# Side-chain swaps in a minibinder for a transcriptional regulator

A phenylalanine juts from a helix of the target, a transcriptional regulator from Actinomycetota, amid a site that also holds a proline, several basic residues and a loop valine.

Target: MTAARGGTRTPDGRQLGPGGGAPALGTTPAPGTTPARCCPPLAGPEISAEEAASAAALFKALADPHRVEIVNLLARRGEACVCEVQGAVGLAQPTVSFHLRKLTEAGLLVRERRGVWAYYSVDREALARLAQVFGEGAR

Starting binder, a helical minibinder of 78 residues: EHHPSFNEIMEEFYEAYQGTDDPEARERLREGQIERAERYIRRFLREEGKEDDRDMYDTLWEDMKEQIDDFVELVDNQ

Predicted complex (target, then binder):
Amino acid sequence: MTAARGGTRTPDGRQLGPGGGAPALGTTPAPGTTPARCCPPLAGPEISAEEAASAAALFKALADPHRVEIVNLLARRGEACVCEVQGAVGLAQPTVSFHLRKLTEAGLLVRERRGVWAYYSVDREALARLAQVFGEGAR
Amino acid sequence: EHHPSFNEIMEEFYEAYQGTDDPEARERLREGQIERAERYIRRFLREEGKEDDRDMYDTLWEDMKEQIDDFVELVDNQ
């Protein structure tokens, strides 16, 4: 009975307990000698660590009901200034300004100055990064 | 209580700043408006029960300072 030398040979420096000992001789594991598997391995994530960190920052910016409402409003309308957002969501103007700034700093909104007015719209590339988390390959 | 809204504070500043071309008067108006903005933010946060919310204070301060600076740039370039 000659074990394949691959895998769990004694010279490897594994920190696993001694449970990594070589199987008995034979190329096919016999019944009862193969460790039971409760959790088969999954394929790794299709999103990179950098993409995950970027998306996480965007989700943190959306972790407020008013900011979700504002993003929804702007996504449907296209663009608006602070006064128009204030009227649509019924919040005090400084509260709206606070939320718009948090969303803009996170990269979910684009701010454009037109004279003395600032207009806000949704950054479509940021939406694509969020959607990637739930993308076509995710199951 | 009858305290001016942010829009009223800004409109008053816009009118005063445009009404002079004296550089020293303009600088005094800008400095005064910065002080008014700080007082407005503190009052607003107190009324909202958020006097200790440093992030909200800093965010509102940056926003109001930017509005002041944008207007000053617009007028000074006319």

All structures and changes in binding here come from computer prediction, not laboratory measurement. Each step makes its swaps in the binder, starting from the best design so far, and is judged against that design.

## Arg26 to His, Asp70 to Trp, Leu74 to Asp

Q: What do these swaps in helices 2 and 3 do?

A: The modelled interaction gets stronger, and all three are carried forward. Asp70 formed salt bridges with the target's Arg111 and Arg113; tryptophan lies against both and reaches Val116, Trp117 and Ala118. Position 74 shifts from target Gly115 to Val116, while 26 has no steady contact. The broad ring probably helps by covering more surface, though its effect is not isolated.

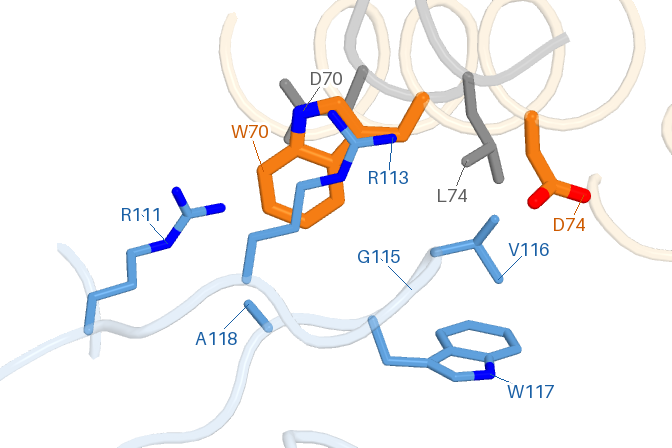
Asp70 to Trp and Leu74 to Asp (old side chains gray, new orange) by target Arg111, Arg113 and Val116 (blue). The close-ups each come from a single predicted structure, whose polar contacts are dashed; the description keeps to bonds found in a majority of the models.

## Tyr14 to Met, Phe71 to Val, Val72 to Ile

Q: What if aliphatic side chains replace two rings?

A: The modelled interaction stays about the same, and the swaps are not kept. Met14 meets the target's Val116, which tyrosine only grazed. Val71 retains Val116 but loses target Trp117, and 72 has no steady partner. Neither ring seems essential, although gains and losses may cancel.

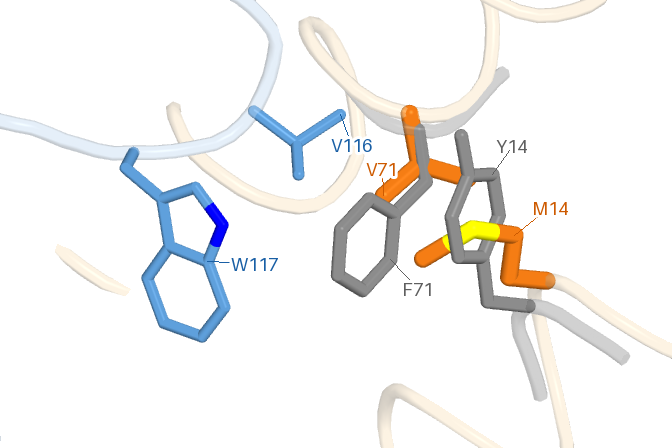
Phe71 to Val and Tyr14 to Met by target Val116 and Trp117.

## Phe44 to Tyr, Asp55 to Met, Met56 to Ile

Q: What follows from adding a hydroxyl and removing an acid?

A: The modelled interaction gets much weaker. Met55 cannot keep the salt bridge to the target's Lys102. Tyr44 trades target Ala92 for a hydrogen bond to Thr95, while Ile56 still touches Phe98. The lost charge pair is one plausible cause.

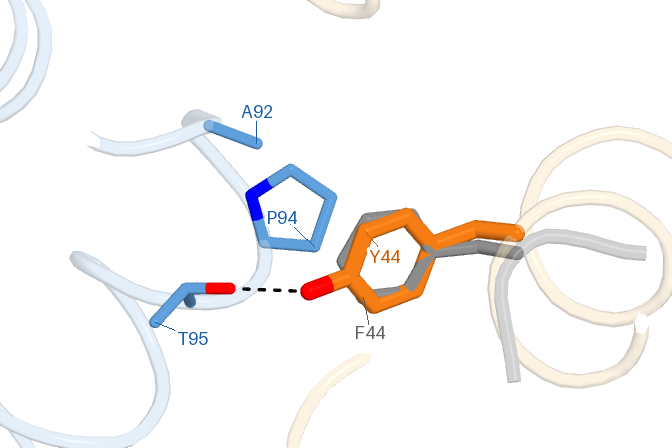
Phe44 to Tyr by target Ala92, Pro94 and Thr95.

## Leu60 to Ile, Glu62 to Gln, Glu66 to Gln

Q: How do similarly sized replacements fare in helix 3?

A: They weaken the modelled interaction. Both glutamates paired with the target's Arg101, and Glu66 also with Arg111. The glutamines only brush Arg101 and hydrogen-bond to Arg111. Ile60 stays on target Pro94, so lost charge seems the likelier cost.

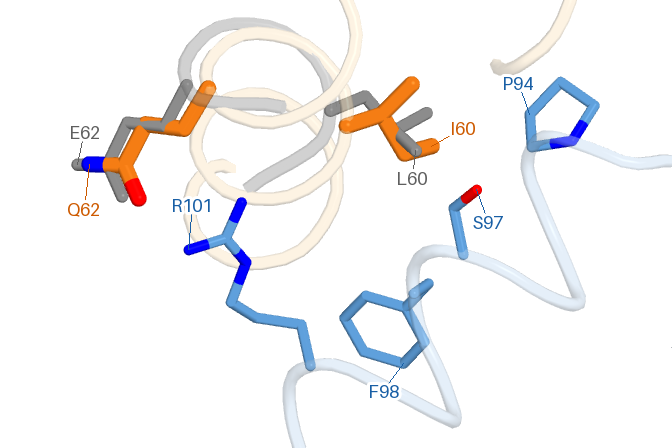
Leu60 to Ile and Glu62 to Gln by target Pro94 and Arg101.

## Phe6 to Tyr, Leu60 to Tyr, Glu62 to Lys

Q: What about two tyrosines and a lysine?

A: A much weaker modelled interaction results. Lys62 gives up the salt bridge to the target's Arg101 and may repel it. Tyr6 keeps target Gln93, and Tyr60 touches Phe98 as well as Pro94, evidently without compensating.

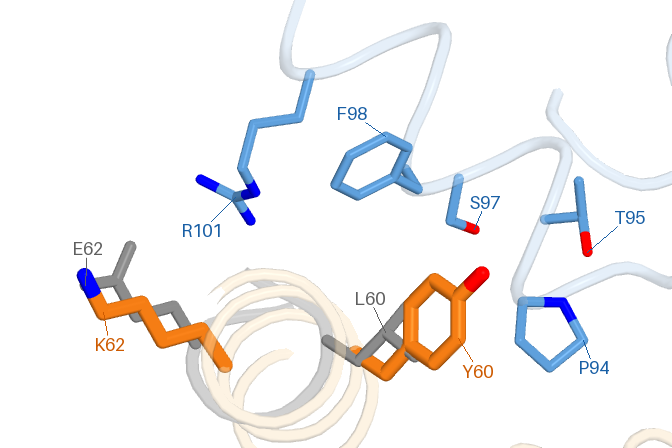
Leu60 to Tyr and Glu62 to Lys by target Pro94, Phe98 and Arg101.

## Phe6 to Lys, Glu66 to Ile, Glu73 to Asp

Q: What happens when helices 1 and 3 change charge?

A: The modelled interaction weakens. Ile66 rests on the target's Arg111 but cannot form glutamate's two salt bridges, a likely cost. Lys6 leaves target Gln93 to hydrogen-bond with Ser97, and Asp73 preserves the bridge to Arg113.

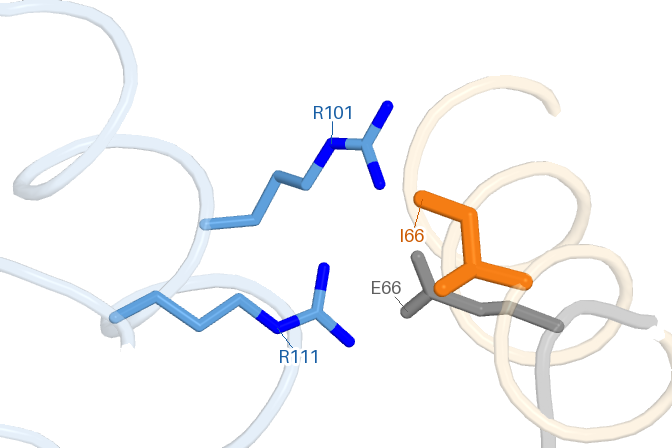
Glu66 to Ile by target Arg101 and Arg111.

## Glu62 to Gln, Glu66 to Tyr, Trp70 to Phe

Q: How does one face of helix 3 take these swaps?

A: The modelled interaction becomes far weaker. The binder cannot be placed reliably, so its new contacts are unknown. All three old residues engaged target arginines, suggesting that this patch matters.

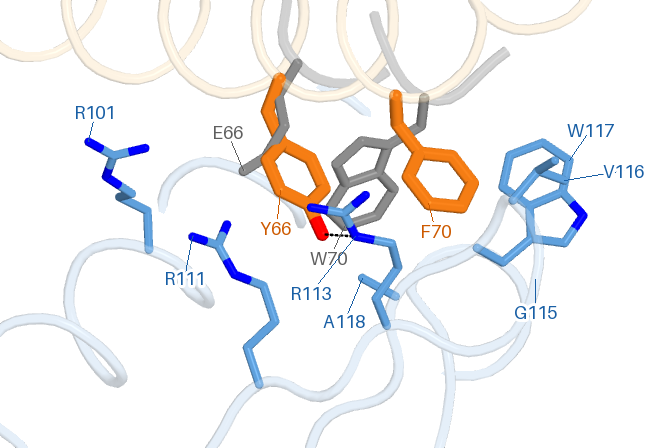
Trp70 to Phe and Glu66 to Tyr by target Arg101, Arg111 and Arg113.

## Tyr40 to Phe, Glu66 to Lys, Phe71 to Leu

Q: What does a charge reversal with two trimmed side chains do?

A: It makes the modelled interaction much weaker. Lys66 puts positive charge beside the target's Arg111, probably turning attraction into repulsion. Leu71 loses target Trp117, while Phe40 stays on Pro94.

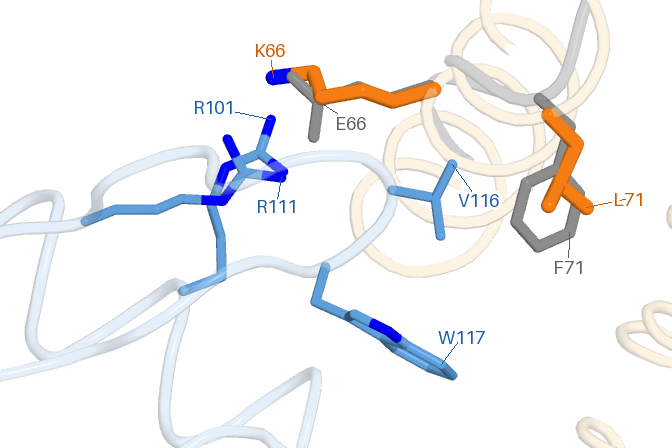
Glu66 to Lys and Phe71 to Leu by target Arg111, Val116 and Trp117.

## Phe6 to Trp, Phe44 to Glu, Glu73 to Leu

Q: What if helix 2 gains an acid and helix 3 loses one?

A: The modelled interaction weakens sharply. Glu44 keeps the target's Pro94 but loses Ala92, and a charge probably suits that nonpolar patch poorly. Leu73 drops the salt bridge to target Arg113, while Trp6 remains on Gln93.

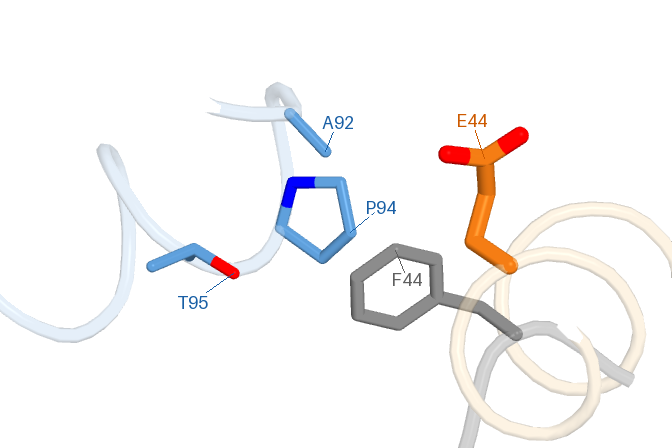
Phe44 to Glu by target Ala92, Pro94 and Thr95.

## Met56 to Tyr, Trp70 to Asp, Asp74 to Phe

Q: What happens when aspartate returns to 70, with rings added elsewhere?

A: The modelled interaction gets far weaker. Asp70 regains a salt bridge to the target's Arg111 but no longer reaches Val116, Trp117 or Ala118. Tyr56 keeps target Phe98, and Phe74 covers Gly115 and Val116. This suggests that broad packing outweighs charge at 70.

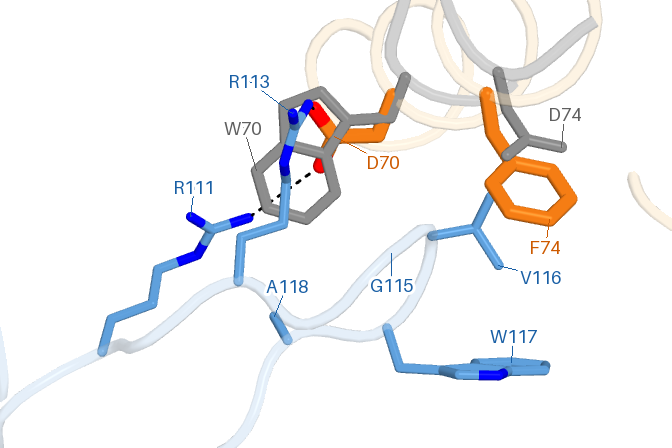
Trp70 to Asp and Asp74 to Phe by target Arg111, Arg113 and Val116.

## Tyr14 to Pro, Met56 to Asn, Glu66 to Ile

Q: How do proline, asparagine and isoleucine fare together?

A: They leave the modelled interaction much weaker, with no dependable placement. Proline may disrupt helix 1, asparagine is a less greasy partner than methionine for the target's Phe98, and isoleucine cannot form salt bridges.

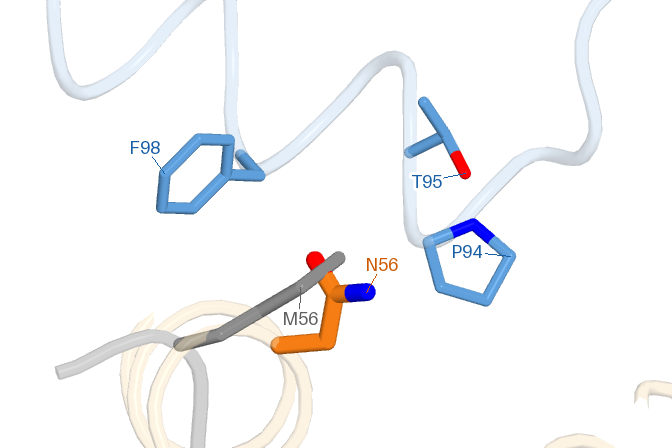
Met56 to Asn by target Pro94, Thr95 and Phe98.

## Phe6 to Leu, Tyr40 to Arg, Glu62 to Phe

Q: What comes of one swap in each helix?

A: The modelled interaction holds roughly steady, and the swaps are dropped. Leu6 only skims the target's Gln93, and Arg40 loses Pro94. Phe62 lies against target Arg101, so packing may substitute for the former salt bridge.

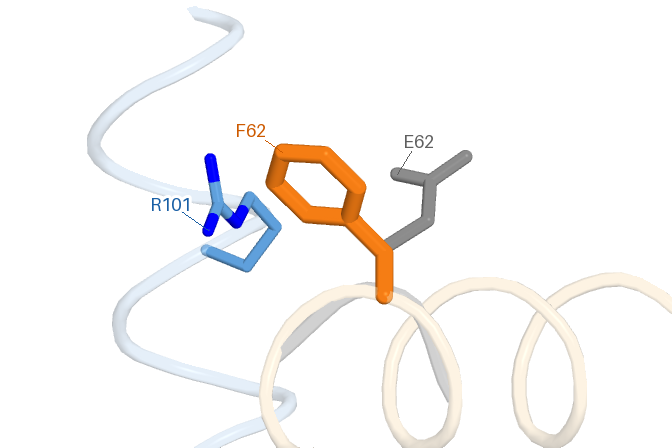
Glu62 to Phe by target Arg101.

## Phe6 to Leu, Ile34 to Tyr, Asp63 to Glu

Q: What if that leucine comes with a tyrosine and a longer acid?

A: The modelled interaction strengthens, making this the best design so far. Asp63 paired only with the target's Arg101; glutamate, one carbon longer, bridges Arg111 too, although binder Glu66 and Trp70 let go of Arg111. Leu6 stays on target Gln93, and 34 has no steady contact. Extra reach is a plausible explanation, but all three swaps go forward together.

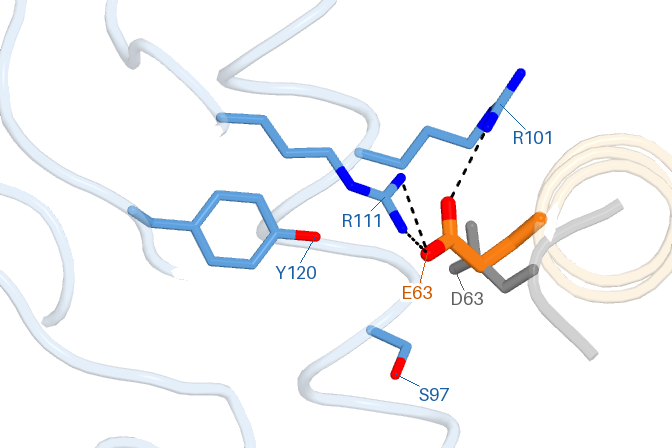
Asp63 to Glu by target Ser97, Arg101, Arg111 and Tyr120.

## Tyr14 to Met, Glu35 to Arg, Asn77 to Ser

Q: How does methionine at 14 fare in this company?

A: The modelled interaction gets weaker. Tyr14 now sits against the target's Val116, which methionine hardly reaches, and binder Gln67 loses its hydrogen bonds. Neither 35 nor 77 has a steady contact. Met14 was tolerated earlier, so the cause is uncertain.

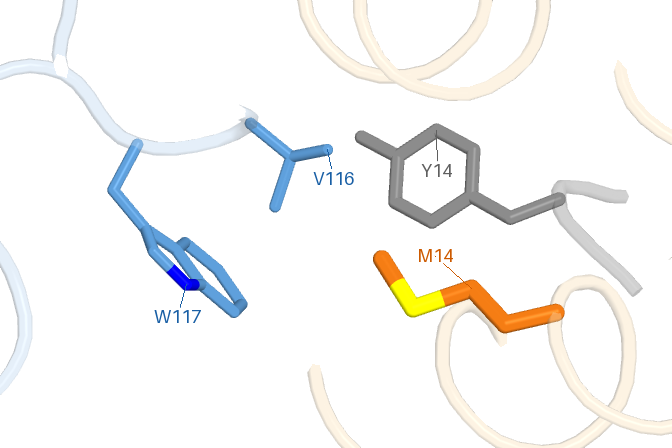
Tyr14 to Met by target Val116 and Trp117.

## Leu6 to Ala, Tyr40 to Arg, Phe44 to Val

Q: What do two smaller side chains and an arginine do?

A: The modelled interaction is much weaker, and the binder shifts. Ala6 loses the target's Gln93, Val44 loses Ala92, and Arg40 leaves Pro94 to hydrogen-bond with Gln93. Since Arg40 was tolerated before, the smaller side chains are the likelier cause.

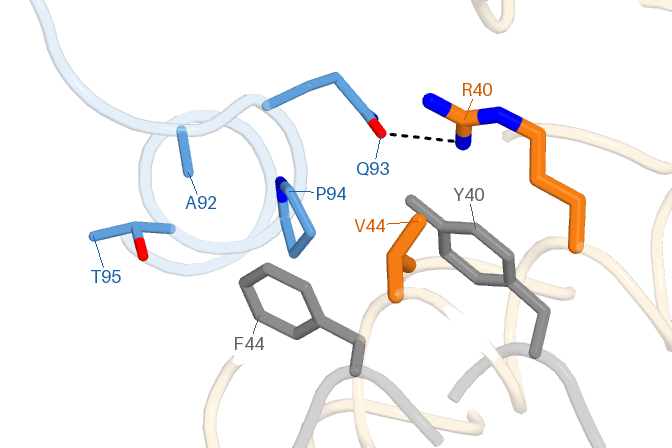
Phe44 to Val and Tyr40 to Arg by target Ala92, Gln93 and Pro94.

## Tyr40 to Arg, Asp55 to Trp, Gln67 to Arg

Q: What about two arginines and a tryptophan?

A: They greatly weaken the modelled interaction, and no trustworthy arrangement emerges. Asp55 had paired with the target's Lys102, and Gln67 had hydrogen-bonded to Arg113 and the Val116 backbone. A more positive binder probably suits this basic site poorly.

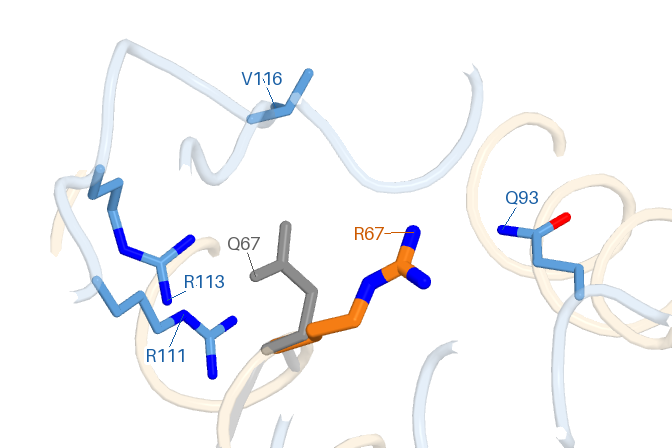
Gln67 to Arg, laid onto the earlier design's pose, by target Arg111, Arg113 and Val116.

## Tyr14 to Leu, Tyr40 to Leu, Thr59 to Tyr

Q: What if two tyrosines go and another arrives?

A: The modelled interaction gets much weaker, leaving the binder's position uncertain. Thr59 nestled against the target's Phe98 and Arg101, where a ring may not fit. The leucines may also sacrifice packing on target Val116 and Pro94.

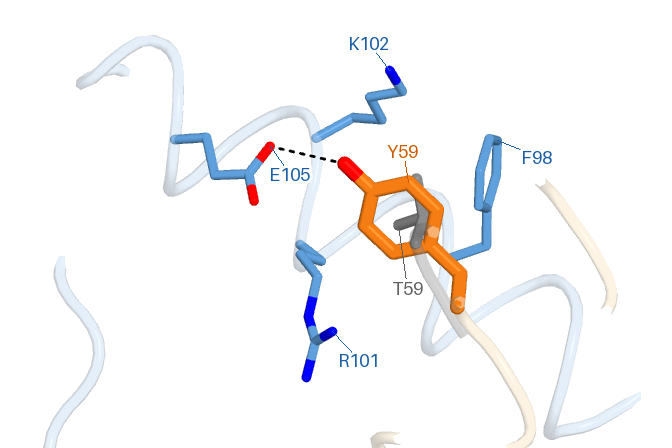
Thr59 to Tyr by target Phe98, Arg101 and Lys102.

## Leu6 to Tyr, Thr59 to Trp, Trp70 to Met

Q: What happens when tryptophan moves along helix 3 and 6 becomes tyrosine?

A: Again the modelled interaction is far weaker, without a reliable structure. Crowding at 59 would fit both rings tried there, but removing Trp70 from the target's Arg113, Gly115 and Val116 could also be responsible.

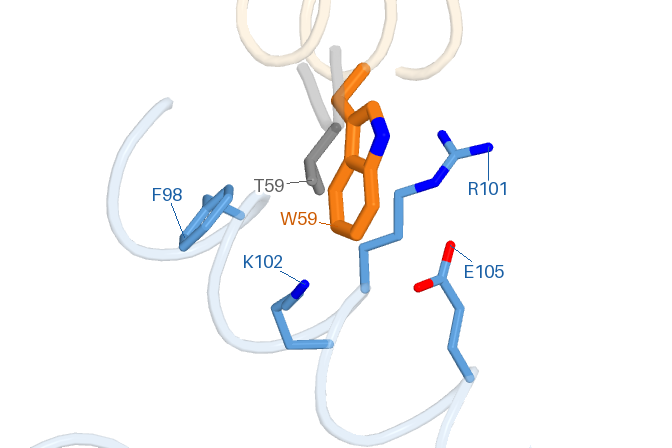
Thr59 to Trp by target Phe98, Arg101 and Lys102.

## Leu6 to Gln, Met56 to Lys, Trp70 to Tyr

Q: How do more polar side chains fare here?

A: The modelled interaction weakens greatly, and the binder docks differently. Gln6 loses the target's Gln93, and Lys56 loses Thr95 and Phe98. Tyr70 lands on target Ser97, Phe98 and Arg101, suggesting that the old residues helped set the orientation.

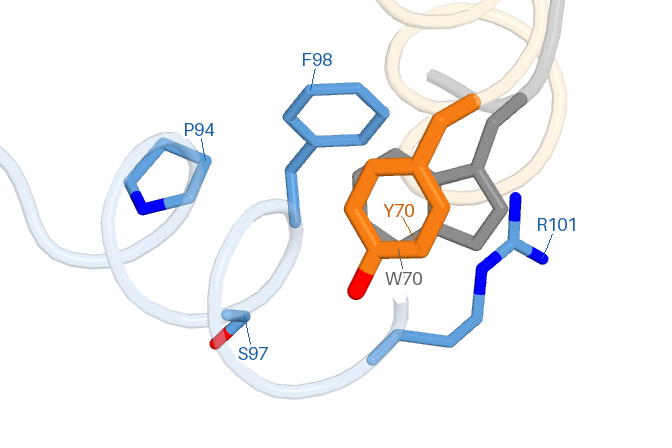
Trp70 to Tyr, with the old binder laid onto the new pose, by target Ser97, Phe98 and Arg101.

## What this target wants from a binder

The best design overall combines Phe6 to Leu, Arg26 to His, Ile34 to Tyr, Asp63 to Glu, Asp70 to Trp and Leu74 to Asp. Its modelled interaction is much stronger than the starting binder's.

Final binder: EHHPSLNEIMEEFYEAYQGTDDPEAHERLREGQYERAERYIRRFLREEGKEDDRDMYDTLWEEMKEQIDWFVEDVDNQ

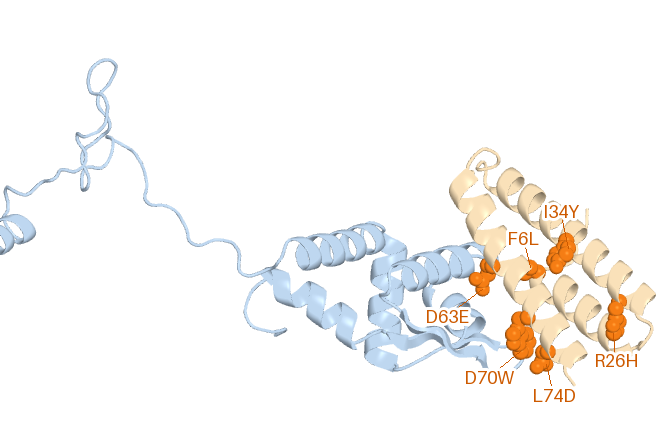
The final complex, target pale blue and binder pale orange, with side chains that differ from the start as orange spheres.

Because swaps came in groups, preferences at single positions are inferences. The predictions favor acids along binder helix 3: Asp55 for the target's Lys102, Glu63 for Arg101 and Arg111, and Glu66 for Arg101. They also favor a broad tryptophan at 70 over target Arg113 and the Val116 loop, with binder Gln67 hydrogen-bonding alongside.

Nonpolar packing completes the predicted interface: binder Phe44 on target Ala92 and Pro94, binder Met56, Thr59 and Leu60 around target Phe98, and binder Leu6 against target Gln93.

The predictions disfavor lysines facing the target's arginines, large rings at binder position 59, polar replacements for Met56, and giving up Phe44, Glu66 or Trp70.